# Changing a nanobody's interface with an SMP-30/gluconolactonase/LRE family protein

The target is an SMP-30/gluconolactonase/LRE family protein from Enterobacterales.

Target sequence: ANQLGEGPCWHGPEQALYWVDALAPAVHRLDAAGNHDHWVMPEIIGSFVFRRGGGLVGALKTGFATIDLADGAVHTIV

Starting nanobody, numbered sequentially along the chain: QVQLQESGGGLVQPGGSLRLSCAASGRTSGITTMSWFRQAPGKEREFVATALRAGGSTFYADSVQGRFTVSRDNAKNTVYLQMNSLKPEDTAVYYCAIGIVIRPGRSPTYWGQGTQVTVSS

In silico complex, binder last:
Amino acid sequence: ANQLGEGPCWHGPEQALYWVDALAPAVHRLDAAGNHDHWVMPEIIGSFVFRRGGGLVGALKTGFATIDLADGAVHTIV
Amino acid sequence: QVQLQESGGGLVQPGGSLRLSCAASGRTSGITTMSWFRQAPGKEREFVATALRAGGSTFYADSVQGRFTVSRDNAKNTVYLQMNSLKPEDTAVYYCAIGIVIRPGRSPTYWGQGTQVTVSS
């Protein structure tokens, strides 16, 4: 199965909707209480999946990276 | 600085349809999301549907998927919720929520006053 989301993806444990704006570039979250957050990405991001321990793995222009949602830190996966 | 006007609620029998509208006015530049939430008596407010900016992306809560359709008219800054095959469990106050992105981090969300939808025989 394809684990990388191409559009908005629901995160059940958090009860929140995530999506990307590839050209901004940014990751967005809208939670069930209506809070909207976003994190600026360092380059174009096309898709993402949720990490089991928290945060995301994103498909960035130069490769895959982990994205830490506490501070927006992006770490390349070699 | 953003004002939201919801309309279209009412009383309807099970299986019926309603169409909600929410028009945004005021300082509306930067609208990113136009969403619907609902709150039934004694329950927490819950997400129903959202229409994202360009690209026409939409997303629905599992409980309404296939029955509700969200759409937006960006020229009129208006979001709609077409509700078909209504069930008693859809009874709630429906709120429009508009997300405006200004800078990174938490963005302001503007809420309408709510419109009552009652599904009862």

Every structure and outcome here comes from computation, and none from measurement.

## CDR2 and CDR3

The first design combines L52E, S57E and G105Y. In the binder's CDR2, Leu52 rests on target Pro8 and Trp19, and Ser57 on Pro8; in CDR3, Gly105 forms a backbone hydrogen bond with target His38. Judge this variant: does predicted binding drop?

Yes, it drops sharply, and no reliable pose emerges. Putting negative charges against nonpolar rings is a plausible cause, though the three changes cannot be separated. The starting nanobody remains the parent sequence.

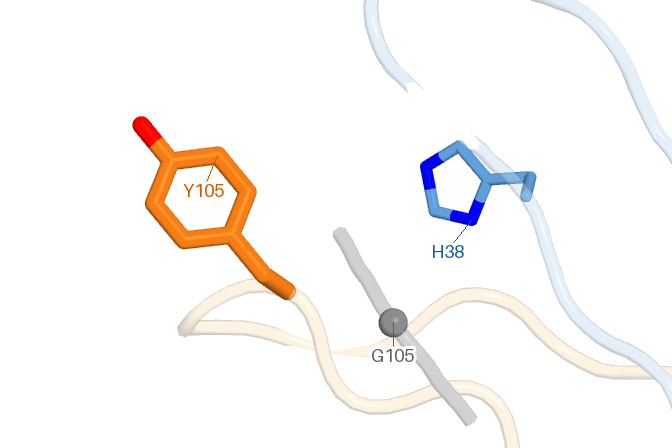
G105Y laid onto the starting design's pose, with the old residue in gray, the new side chain in orange and target His38 in blue. In every panel, a dashed line is a polar contact in that particular model; the text follows the consensus of the predictions, so the two can differ.

S57G removes the side chain touching target Pro8, while R106P replaces an arginine that hydrogen-bonds to target Asn35, forms a salt bridge with Asp37 and lies near the like-charged Arg29. Briefly: this pair and predicted binding?

Impairs it. Neither new residue keeps a steady hold on the target, so the lost contacts at either position may be responsible.

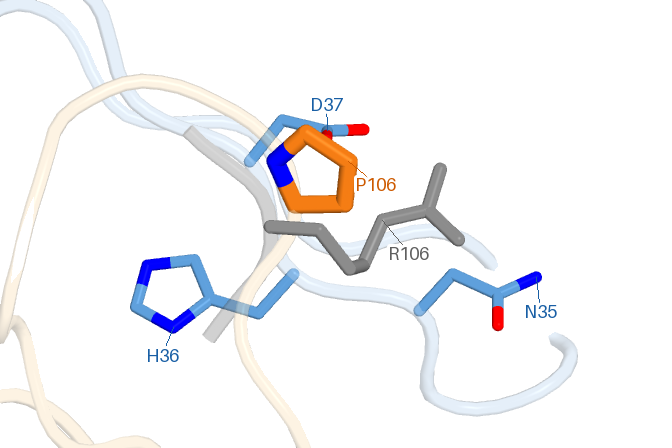
R106P beside target Asn35, His36 and Asp37.

## CDR1 and the surface around target Trp19

In the binder's CDR1, Thr32 touches target His36 and Thr33 touches target Trp19, while Arg53 in CDR2 has no consistent partner. Does combining T32Q, T33F and R53W improve predicted binding, or is it a liability?

It improves predicted binding, and all three changes enter the parent sequence. Gln32 keeps the His36 contact and hydrogen-bonds to target His28. Phe33 spreads across target Trp19, Leu30 and His36, a patch well suited to an aromatic ring. Trp53 finds no steady partner, and binder Arg106 loses its bond to Asn35. The CDR1 pair is the likelier source of the gain, although no change is tested alone.

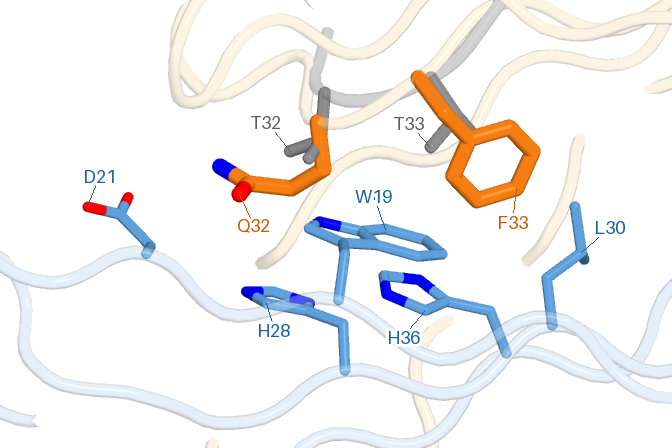
T32Q and T33F among target Trp19, Asp21, His28, Leu30 and His36.

The next design carries F33V, A54L and P104L. Binder Phe33 covers the patch just described, Ala54 in CDR2 sits against target Asp21, and Pro104 in CDR3 grazes target His38. Does modelled binding drop?

Yes, it drops. Val33 reaches only Trp19, Leu54 loses Asp21, and Leu104 still only grazes His38. Binder Gln32 trades its His36 contact for packing and a hydrogen bond with Trp19. Poorer coverage of the nonpolar patch may explain the decline, as may the extra bulk at position 54.

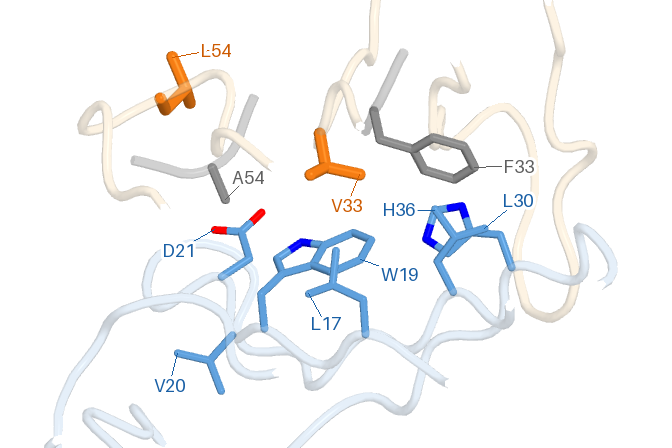
F33V and A54L with target Leu17, Trp19, Val20, Asp21, Leu30 and His36.

## Around target Pro8, Asp21 and His38

L52Y, made alone, puts an aromatic ring where the binder's leucine meets target Pro8 and Trp19. In brief, what does it do to predicted binding?

Impairs it severely. The complex cannot be modelled with confidence, so there are no new contacts to read. The likely explanation is that a space suited to leucine cannot take the longer, more rigid tyrosine with its polar tip.

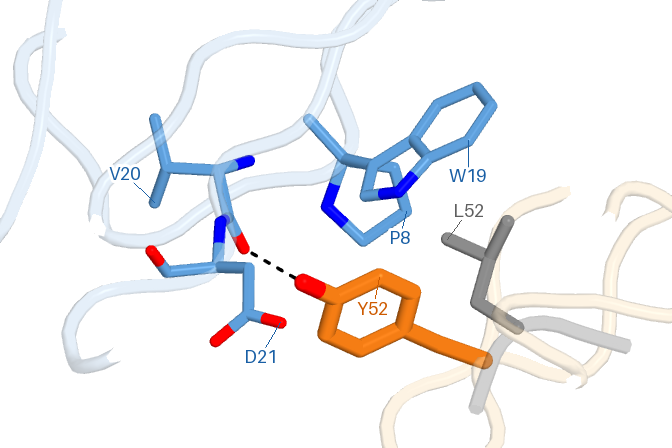
L52Y near target Pro8, Trp19, Val20 and Asp21.

Binder Ser57 touches target Pro8, and binder Gly105 hydrogen-bonds through its backbone to target His38. Is S57Y with G105N expected to improve binding, or is it a liability?

It improves expected binding, and both changes join the parent sequence. Tyr57 lies against target Gly7 and Pro8, where glycine's lack of a side chain may let a flat ring come close. Asn105 only brushes His38, but the backbones of binder Pro104 and Ser107 gain hydrogen bonds to target His38 and His36, respectively. Binder Arg106 stops packing on target Asn35 and Asp37 and no longer sits near the positive Arg29. Either the new ring or the rearranged CDR3 contacts could supply the gain.

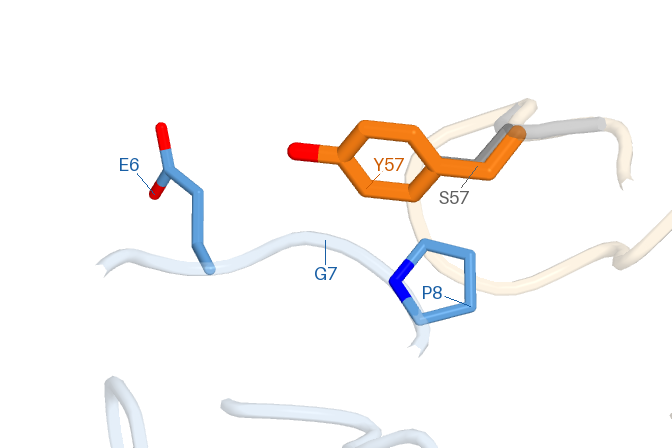
S57Y beside target Glu6, Gly7 and Pro8.

Y57S takes that ring off target Gly7 and Pro8, and R106P replaces an arginine that now only skims target His38. Judge the two together: does computed binding drop?

Yes, it drops. Ser57 touches Pro8 alone. Binder Asn105 gains hydrogen bonds to target His38, but Pro104 loses its own, and Ser107 loses those to target His36. The smaller side chain may be costly, and proline, which restricts the backbone, may also disturb CDR3.

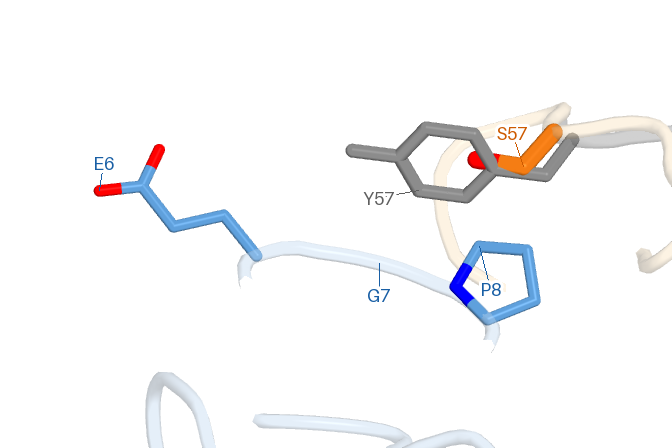
Y57S beside target Glu6, Gly7 and Pro8.

Binder Ala54 rests against the negatively charged target Asp21, and A54K places a positive charge there. Briefly: A54K and predicted binding?

Impairs it. Lys54 keeps the contact and adds a salt bridge to Asp21, so the contacts do not explain the result. Perhaps the bridge fails to repay the cost of immobilizing a long side chain and stripping water from both charges.

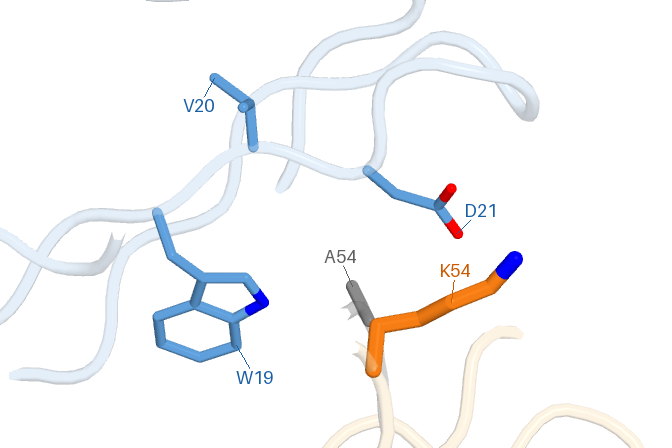
A54K with target Trp19, Val20 and Asp21.

Another design joins A54R, Y57W and S107L. Binder Ala54 touches target Asp21, Tyr57 covers target Gly7 and Pro8, and Ser107 in CDR3 hydrogen-bonds to target His36 and His38. Does the set improve modelled binding, or is it a liability?

It's a predicted liability. Arg54 forms a salt bridge with Asp21, and Trp57 extends to target Glu6. Leu107 lies against target His36, Asp37 and His38 but makes none of serine's hydrogen bonds, and binder Thr109 loses its bond to the backbone of target Gly34. Those losses may outweigh the added packing, and arginine may share lysine's drawback at position 54.

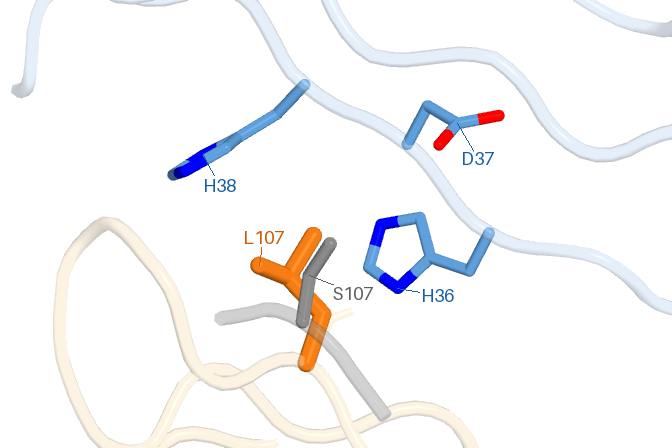
S107L against target His36, Asp37 and His38.

L52R replaces the leucine on target Pro8 and Trp19, while G99K replaces a CDR3 glycine that scarcely reaches target His36. Does predicted binding fall?

Yes, it falls steeply, leaving no trustworthy pose. Lys99 may contribute, but glutamate, tyrosine and arginine at position 52 have now all appeared in designs with this result, suggesting a need for a nonpolar side chain of leucine's size.

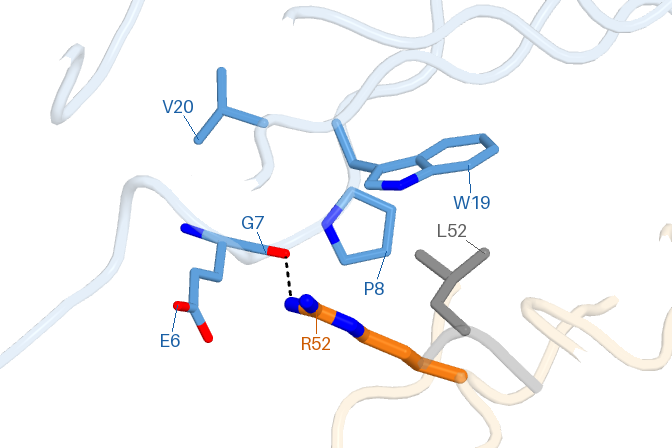
L52R near target Glu6, Gly7, Pro8, Trp19 and Val20.

A54P turns the CDR2 alanine beside target Asp21 into proline. In short, what happens to computed binding?

It improves, and Pro54 passes into the parent sequence. The proline touches target Trp19 as well as Asp21, and binder Gln32 gains hydrogen bonds to both. A compact ring that stiffens the loop may suit this spot better than the longer leucine, lysine or arginine.

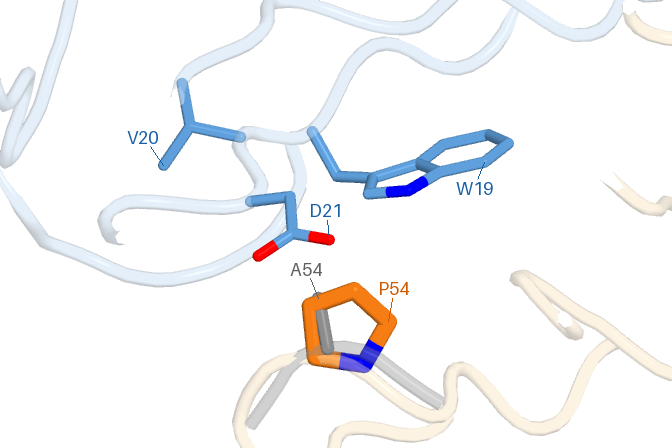
A54P with target Trp19, Val20 and Asp21.

## Target Leu30 and Trp19

Binder Ser35, at the end of CDR1, makes only glancing contact with target Leu30. Does S35N improve predicted binding, or is it a liability?

Neither; it's about neutral and is not carried forward. Asn35 settles against Leu30, and the binder's framework gains contacts, including Phe47 with target Trp10 and Leu17. Others disappear, among them binder Pro54 with Trp19 and Val101 with His38, so gains and losses may cancel.

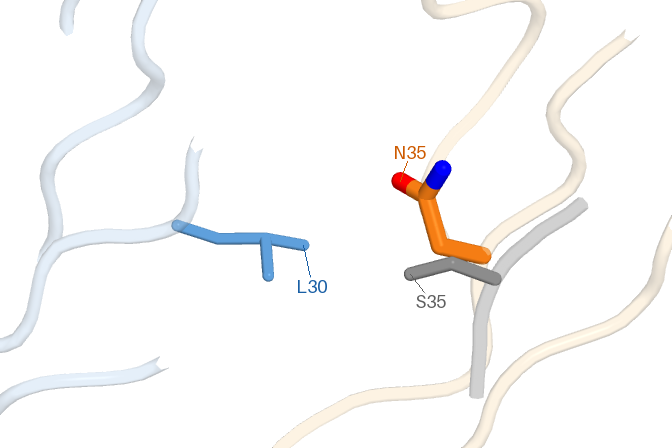
S35N beside target Leu30.

L52Y is now made in a parent sequence containing Pro54, Tyr57 and Asn105, where Leu52 still lies on target Pro8 and Trp19. Judge it in this setting: does expected binding drop?

Yes, it drops heavily, again without a dependable pose. The same result in two backgrounds suggests that tyrosine fits the site itself poorly.

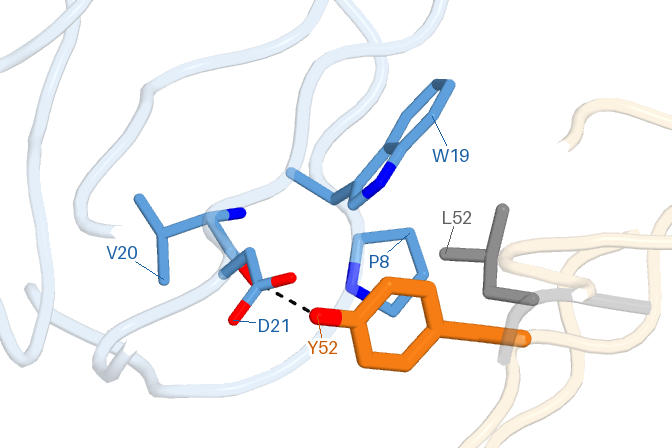
L52Y with target Pro8, Trp19, Val20 and Asp21.

## CDR3 along the target's His36 to Val40 stretch

S107R replaces the small binder serine that nestles against target His36 and His38 and hydrogen-bonds to both. Briefly: S107R and modelled binding?

Impairs it greatly. Arg107 hydrogen-bonds to target His28 and still touches His38, but the serine's bonds are gone. So are those from binder Gln32 to target Trp19 and from binder Thr109 to target Gly34. As with leucine, a larger side chain here seems to disrupt a close-fitting polar network.

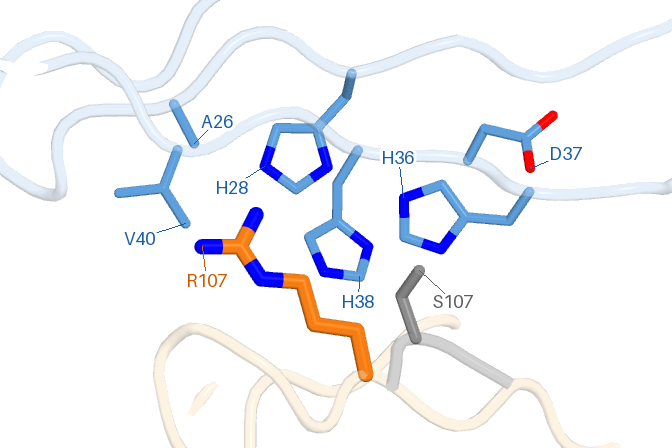
S107R among target Ala26, His28, His36, Asp37, His38 and Val40.

Binder Pro104 hydrogen-bonds to target His38 through its backbone. Is P104S predicted to help binding or to hinder it?

Neither; the prediction is much the same, and proline stays. Ser104 makes the same backbone bond, which probably explains why the swap matters little.

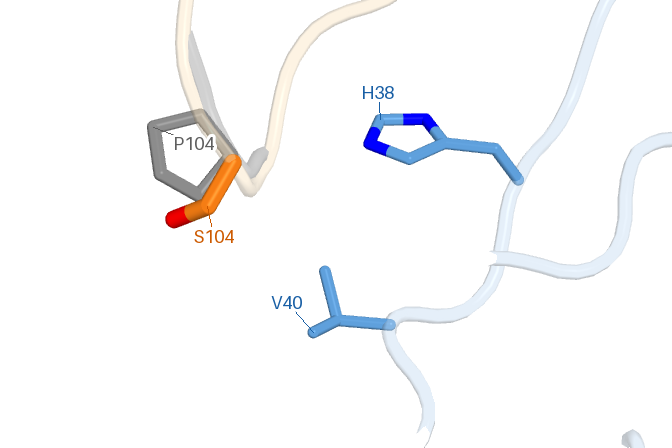
P104S near target His38 and Val40.

R103H shortens a CDR3 arginine that only brushes target His38 and removes most of its charge. Does computed binding drop?

No, it holds about steady, and the parent sequence keeps its arginine. His103 has equally little contact with His38, so this position probably contributes little to the interface.

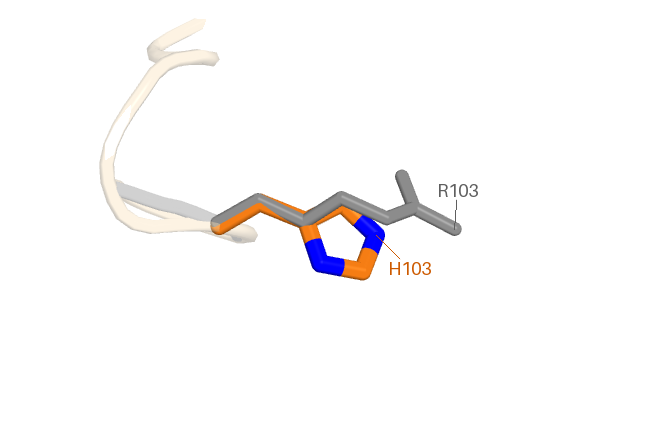
R103H, with no target residue near enough to be drawn.

## The whole interface

The best design carries T32Q, T33F, R53W, A54P, S57Y and G105N. It is predicted to bind far better than the starting nanobody, and its interface is modelled with confidence.

Final sequence: QVQLQESGGGLVQPGGSLRLSCAASGRTSGIQFMSWFRQAPGKEREFVATALWPGGYTFYADSVQGRFTVSRDNAKNTVYLQMNSLKPEDTAVYYCAIGIVIRPNRSPTYWGQGTQVTVSS

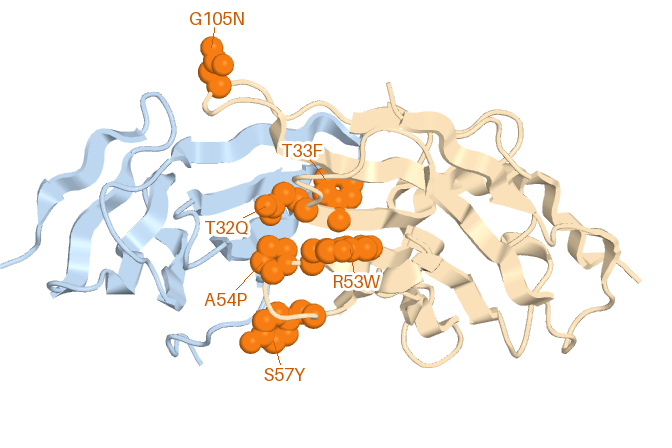
The final complex, with the target in pale blue, the binder in pale orange and the side chains that differ from the start as orange spheres.

What does this target want from a binder?

The predictions favor closely fitted nonpolar packing: binder Leu52 on target Pro8 and Trp19, a compact Pro54 against target Trp19 and Asp21, and the unaltered Phe59 on target Trp10 and Leu17. They also favor designs with an aromatic Phe33 across target Trp19, Leu30 and His36, a Tyr57 ring along target Glu6 to Pro8, and a polar Gln32 bonding to target Trp19, Asp21 and His28, though none of these three is tested alone.

In CDR3, they favor a small, hydrogen-bonding Ser107 beside target His36 and His38, supported by the backbone of binder position 104 and by Thr109, which bonds to target Gly34. Binder positions 35, 103 and 104 tolerate the single changes tried. The predictions argue against bulkier or charged replacements for Leu52, large side chains at 107 and long ones at 54, even when these offer a salt bridge.